# Minibinder design against the cell fate regulator YlbF

The target is the cell fate regulator YlbF (YheA/YmcA/DUF963 family) from Thermoactinomycetaceae.

Target sequence: MNPYDKAHELARALTDSEELTALLEAKRLVEQDPNDKLLMESFRQKQMEMSTYQMQGTEPSKELTEEWTKLVTEVSGKPNLAQYLEAEGRVGQLMQDINRILAAPFEELNDSDQG

Starting binder sequence: MSRRRRRRRRRAERRAIRIEISLFRRELNVLLNPNGGPDSDELRDFEDEVVKRAEAAPDLMEVIRIFFEGFREFIKLLNELQRRRRRA

This is the structural model for those sequences.
């Protein structure tokens, strides 16, 4: 059984999946509306800023946390943006599940000593 | 009229909380899966406990604070599990 052939079959399954199809459709709807597109850009910039705090183990200020809260709320109240983020989450979960499956064969290299 | 606005506001906040939970899970997943990193029942149970606490939170701001604390504790747990593997 050839891993490369199966990887290509997986890529085709992802292309045809309900999850990825929904994400691509949601992206198109957001990109057609300049206001939605600008708001999503602002959301992504703030998301990166918050991620920096997470990676450094630093708690952000109350002011920054309030700004993030307002932005998440605003994006979630826009139907097309909320749909896009929800679809993104489903693809992310799908990829997490696939990665877990792909990682399983390698656990024997790292495990077994603990039982 | 105000009842309809309150219901829309509550639905929007619940949707925002679900989105924030999804973002949290995705950020933790980045830590778990690069090239076969640890992925154990202990790590999954911790993630689910943090999400359960977030689902019980009174508002989105508290959810976000719970996730910052949870992220730090998750990293500590991940590092501890990696140390156990190396010592064994």
């Amino acid at each position: 059984m050839n891993p490369y052939d199966k990887a290509h079959e997986l890529a085709r399954a992802l292309t045809d999946s309900e999850e990825l199809t929904a994400l691509l459709e949601a992206k198109r709807l957001v990109e057609q509306d300049p206001n939605d597109k600008l708001l999503m850009e602002s959301f992504r910039q703030k998301q990166m800023e918050m991620s920096t705090y997470q990676m450094q183990g630093t708690e952000p200020s109350k002011e920054l946390t309030e700004e993030w809260t307002k932005l998440v709320t605003e994006v979630s109240g826009k139907p097309n943006l909320a749909q896009y983020l929800e679809a993104e989450g489903r693809v992310g979960q799908l990829m997490q599940d696939i990665n877990r499956i792909l990682a399983a064969p390698f656990e024997e290299l790292n495990d077994s000593d603990q039982g | 009229m105000s009842r309809r606005r309150r219901r829309r506001r509550r639905r929007a906040e619940r949707r925002a909380i679900r989105i924030e939970i999804s973002l949290f899970r995705r950020e933790l997943n980045v830590l778990l899966n690069p090239n076969g990193g640890p992925d154990s029942d202990e790590l999954r149970d911790f993630e689910d406990e943090v999400v359960k606490r977030a689902e019980a939170a009174p508002d989105l701001m508290e959810v976000i604070r719970i996730f910052f604390e949870g992220f730090r504790e998750f990293i500590k747990l991940l590092n501890e599990l990696q140390r156990r593997r190396r010592r064994a």

Every structure and every change in binding described here is a computational prediction, not a measurement.

## 1. L60F/A88T

Is complex formation with the target favoured or disfavoured by L60F/A88T?

Strongly disfavoured, in the prediction. On the binder's third helix, F60 meets the same target residues as the leucine, T69 and V72. In the binder's tail, T88 adds a hydrogen bond to the backbone of target S112. Elsewhere, however, binder R15 loses its salt bridge to target E86. The larger ring may shift the fit, but neither substitution is tested alone. The starting design remains the incumbent, the best so far.

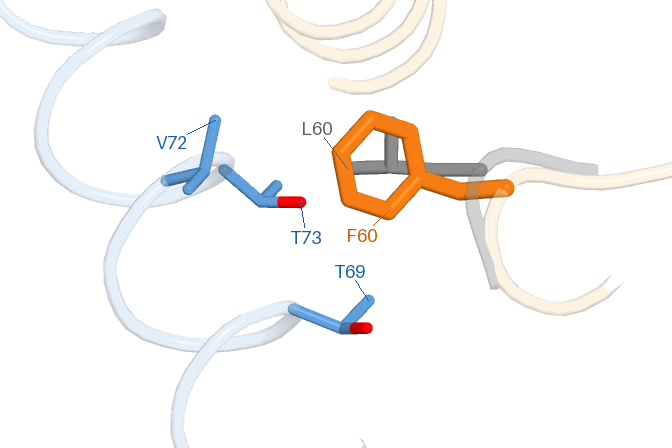
L60F near target T69, V72 and T73, with the old side chain in gray, the new one in orange and target residues in blue. Dashes in these pictures mark polar contacts in a single prediction; the text follows the consensus of the predictions, so the two can differ.

## 2. R44Q

Would R44Q be considered an affinity-maturing change?

No, predicted affinity stays flat. R44, on the binder's second helix, lies close to the like-charged target R100. Glutamine replaces that pairing with a hydrogen bond, which looks attractive but brings no net benefit. The incumbent stays.

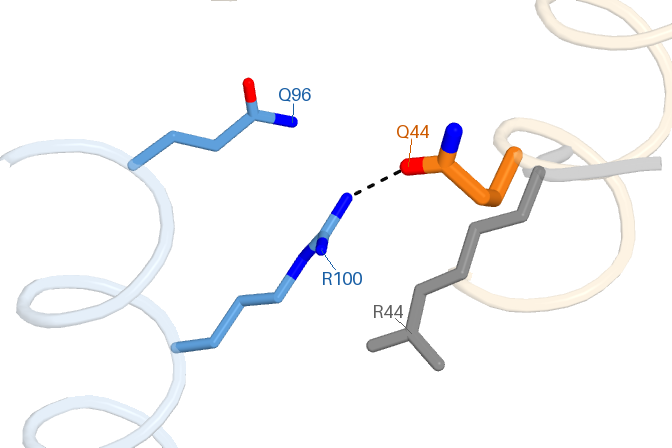
R44Q near target Q96 and R100.

## 3. F68L/I75R

What would you expect F68L/I75R to do to the strength of binding, if anything?

Probably strengthen it. Both positions lie on the binder's third helix. F68 touches target M50, Y53, Q54 and P60, whereas the smaller leucine keeps only P60. I75 has no lasting contact, but arginine reaches target Q56 and hydrogen-bonds to the backbone of M55.

The binder's first helix also gains contacts: L23 meets target W68, and E27 rests against target M55 while hydrogen-bonding to S51. The helices may be settling into a better fit, though the credit cannot be divided between the substitutions. This mutant becomes the incumbent.

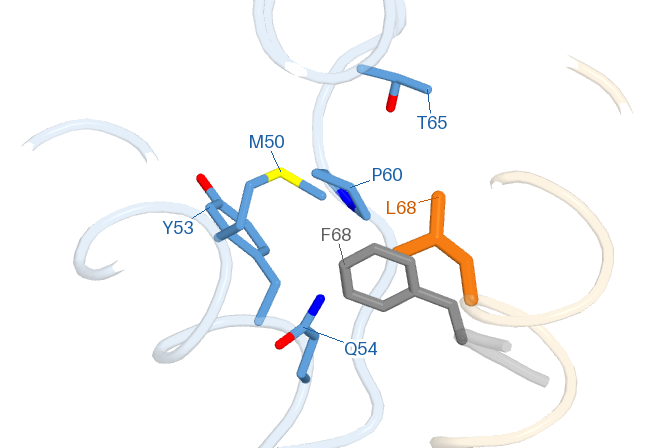
F68L near target M50, Y53, Q54, P60 and T65.

## 4. R15V

Judge the R15V mutant: does predicted binding to the target drop?

Yes, it drops. From the binder's first helix, R15 lies against target A82 and forms a salt bridge with E86. Valine, short and uncharged, touches target S76 instead. Binder R18 picks up a bridge to E86, but this apparently does not replace the reach and packing of R15. The incumbent keeps its arginine.

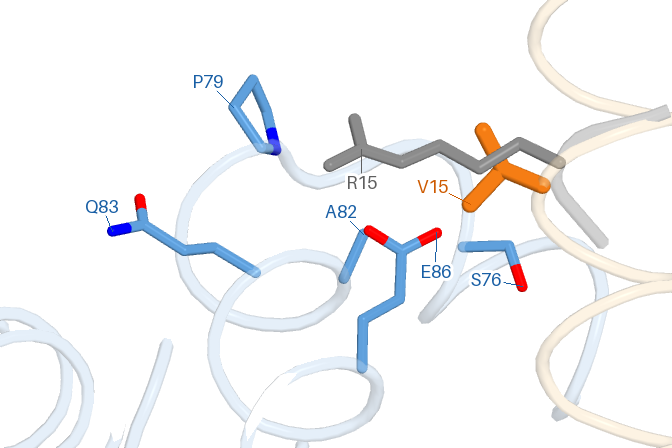
R15V near target S76, P79, A82, Q83 and E86.

## 5. E13D/E27D

Is E13D/E27D a gain-of-affinity change?

No, it reduces predicted affinity. Both substitutions shorten an acidic side chain on the binder's first helix. Position 13 stays clear of the target either way. At 27, aspartate gives up the hydrogen bond to target S51 and the contact with M55, and only grazes Q54. That makes E27D the likelier cause, although this pair cannot establish it. Neither is kept.

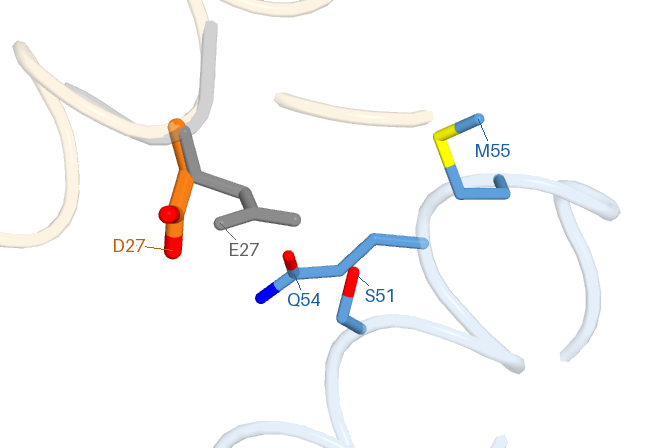
E27D near target S51, Q54 and M55.

## 6. A16K

Does A16K favour or disfavour formation of the complex?

It is predicted to disfavour it heavily. A16, on the binder's first helix, sits just within reach of target V72, T73 and S76. Lysine presses against T73 and S76, while binder E27 loses target M55 and binder M61 loses target E66. A long, charged side chain probably crowds a space suited to a small one. The incumbent stands.

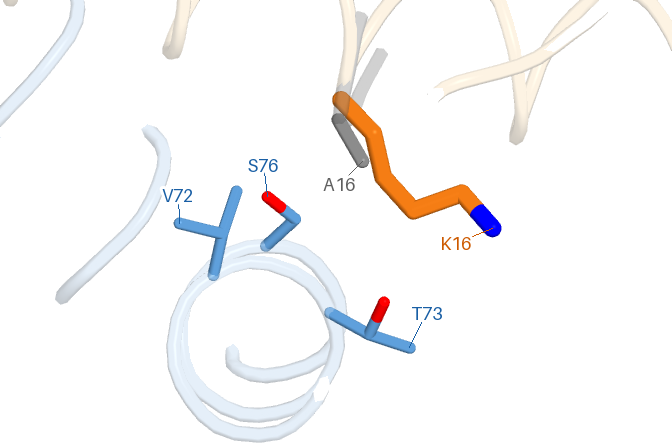
A16K near target V72, T73 and S76.

## 7. E27D

Would E27D on its own count as affinity maturation?

No, it erodes predicted affinity. The binder's aspartate again misses target S51 and M55, and binder V30 also loses M55. This substitution is therefore enough for a loss like that of mutant 5. Since the charge is unchanged, the extra length of glutamate seems to matter. E27 stays.

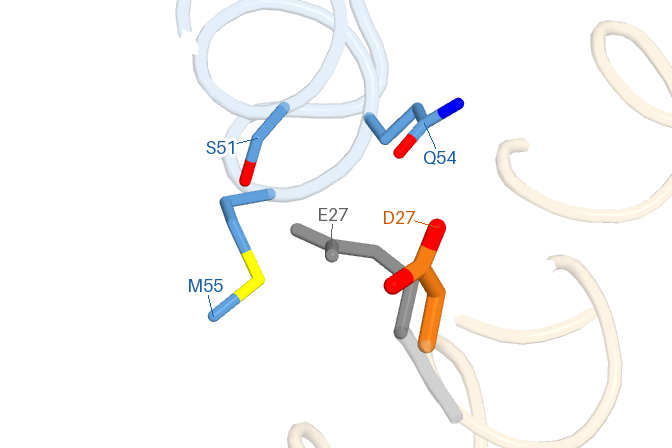
E27D near target S51, Q54 and M55.

## 8. E69K

What, if anything, would you expect E69K to do to binding strength?

Probably nothing. Position 69 is on the binder's third helix, and neither glutamate nor lysine makes a persistent contact with the target. The charge reversal presumably passes unnoticed for that reason, and the incumbent is unchanged.

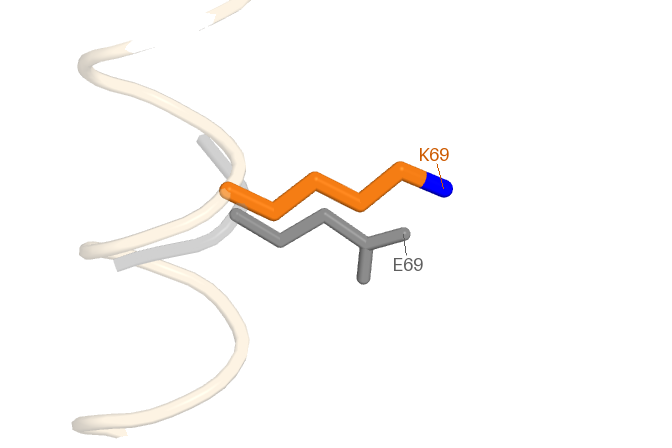
E69K, with no target residue close enough to be drawn.

## 9. L31K

Judge the L31K mutant: does binding fall in the model?

No, it holds steady. L31, on the binder's first helix, rests against target M55. Lysine preserves that contact, plausibly through its hydrocarbon stem, and adds a hydrogen bond to target S51. Nearby, binder L32 gains M55 as V30 loses it. The rearrangement yields no net advantage and is not carried forward.

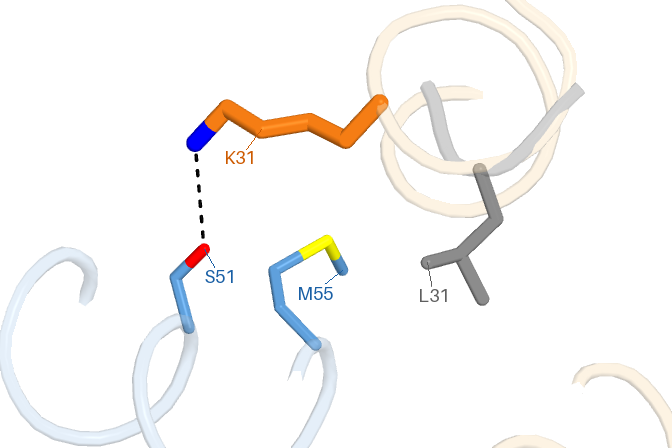
L31K near target S51 and M55.

## 10. R15K/E27Y

Is R15K/E27Y a gain-of-affinity pair?

No, predicted affinity falls sharply. Binder K15 keeps the positive charge but only brushes target E86, with no salt bridge. Binder Y27 hydrogen-bonds to target Q47, abandoning S51 and M55. Two anchors on the first helix are thus disturbed together, and their shares of the loss are unknown. The incumbent stays.

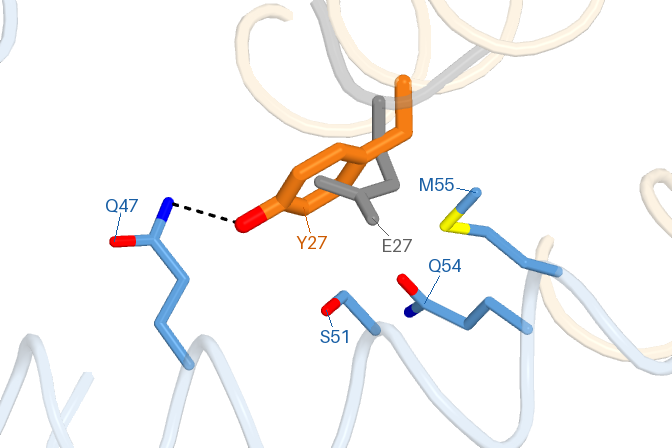
E27Y near target Q47, S51, Q54 and M55.

## 11. E27W/F71S

Is complex formation favoured or disfavoured by E27W/F71S?

Disfavoured, according to the model. Binder W27 lies against target Q54 and M55 but lacks the hydrogen bond to S51. On the binder's third helix, S71 still touches target Q54, with much less surface to offer than phenylalanine. Either change could be responsible, and neither is kept.

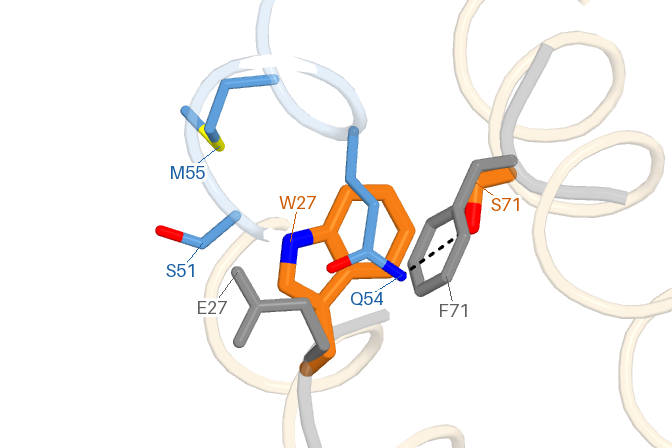
E27W/F71S near target S51, Q54 and M55.

## 12. R72N/R75W

Would R72N/R75W be considered affinity-maturing?

No, it erodes predicted affinity severely. In the incumbent's third helix, R72 contacts target G57 and forms a salt bridge with E59, while R75 hydrogen-bonds to the backbone of target M55. Asparagine loses the bridge and scarcely reaches G57. Tryptophan bonds to the target's Q54 backbone instead and lies against M55 and G57.

This helix end and acidic loop of the target plausibly suit long, positive side chains, though the two losses are not separated. Both arginines stay.

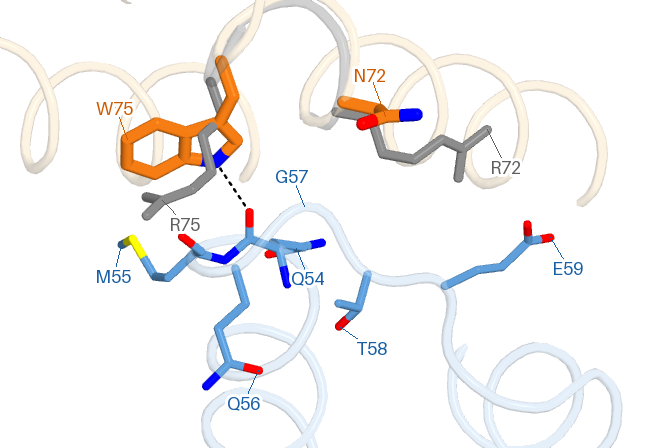
R72N/R75W near target Q54, M55, Q56, G57, T58 and E59.

## 13. S22N

Kindly say what you would expect S22N to do to the strength of binding.

Probably nothing. S22, on the binder's first helix, just reaches target G89, and asparagine makes fuller contact. Glycine has no side chain to engage, which may be why the closer approach earns little. The incumbent is retained.

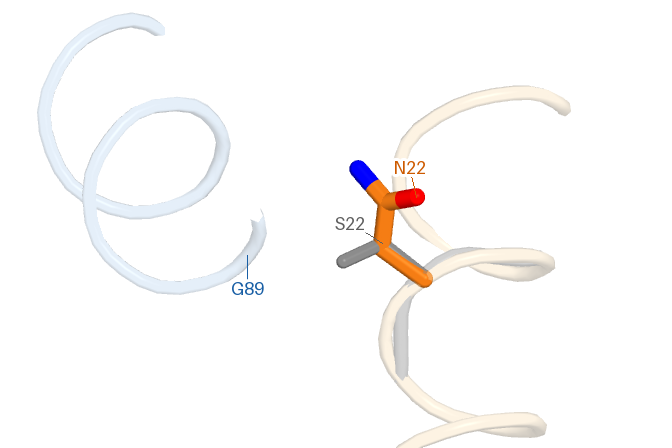
S22N near target G89.

## 14. E27R

Judge the E27R mutant: is binding expected to drop?

Yes, it drops. The binder's arginine lies against target Q54 and misses both S51 and M55, so length alone is not enough. Every replacement tried at 27 loses the S51 hydrogen bond, suggesting that glutamate has the reach and geometry to accept it. E27 stays.

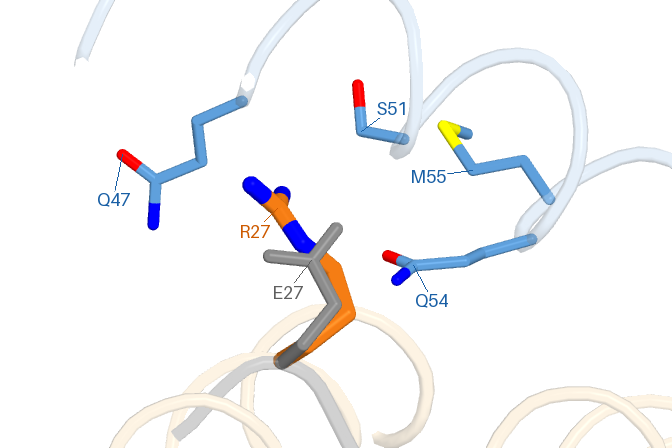
E27R near target Q47, S51, Q54 and M55.

## 15. A12I

Is A12I a gain-of-affinity substitution?

Yes, predicted affinity improves. A12, early in the binder's first helix, makes no sustained contact. Isoleucine reaches target S76 and G77, although binder L23 loses target F43. The branched, nonpolar side chain probably covers surface left open by these small target residues, extending the interface. This mutant becomes the incumbent.

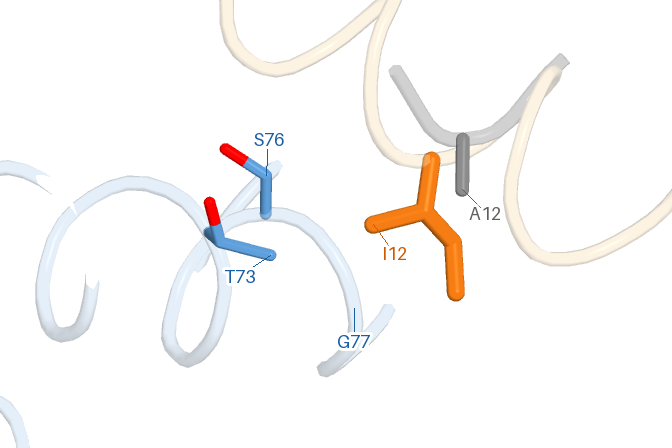
A12I near target T73, S76 and G77.

## 16. M61K/L77I

Does M61K/L77I favour or disfavour complex formation?

Neither; predicted formation is unaffected. On the binder's third helix, M61 touches target E66 and T69. Lysine lets go of both and forms no salt bridge with E66. Position 77, on the same helix, is out of contact before and after. The methionine's contacts appear dispensable, unless L77I compensates. The incumbent stays.

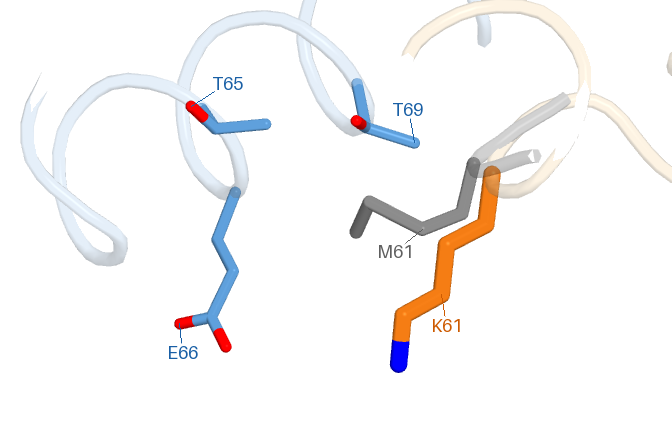
M61K near target T65, E66 and T69.

## 17. P34L

Would P34L be considered an affinity-maturing change?

Yes, it matures affinity in the prediction. P34, at the end of the binder's first helix, has no regular contact with the target, and leucine only skims target M55. So light a touch hardly explains the gain; replacing proline may also let the local backbone settle more favourably. This mutant becomes the incumbent.

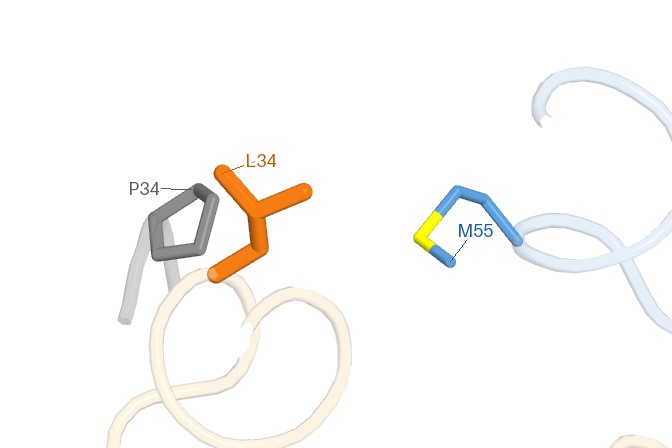
P34L near target M55.

## What the target wants from a binder

The best design carries A12I/P34L/F68L/I75R. Its interface is modelled with confidence, and it is predicted to bind far better than the starting design.

Final binder sequence: MSRRRRRRRRRIERRAIRIEISLFRRELNVLLNLNGGPDSDELRDFEDEVVKRAEAAPDLMEVIRIFLEGFREFRKLLNELQRRRRRA

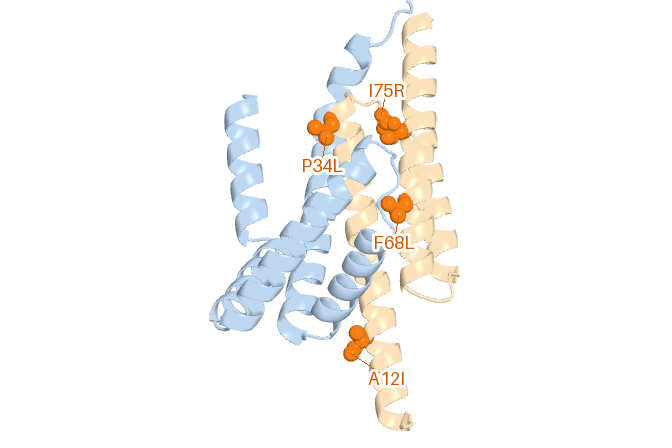
The final complex, with the target in pale blue, the binder in pale orange and the side chains that differ from the start as orange spheres.

On the binder's first helix, the predictions favour a branched nonpolar residue at 12 against target S76 and G77, a small residue at 16, arginine at 15 for target E86, and glutamate at 27 for target S51 and M55. Leucine is preferred to proline at 34.

On the binder's third helix, they favour L68 together with R75, which bonds to the target backbone at M55 and Q56, and keeping R72 for target E59. Binder I19, L23, L60 and I64 supply nonpolar contact along target W68, T69, V72, A82 and L85, while binder R26 and D39 form salt bridges with target E88 and R100. None of these last six positions is tested alone.

The predictions argue against lysine at binder position 16, replacing R15 or E27 even with the same charge, and the pairs L60F/A88T and R72N/R75W. The changes tried at binder positions 22, 31, 44, 61, 69 and 77 make little difference, and an added hydrogen bond does not by itself mean stronger predicted binding.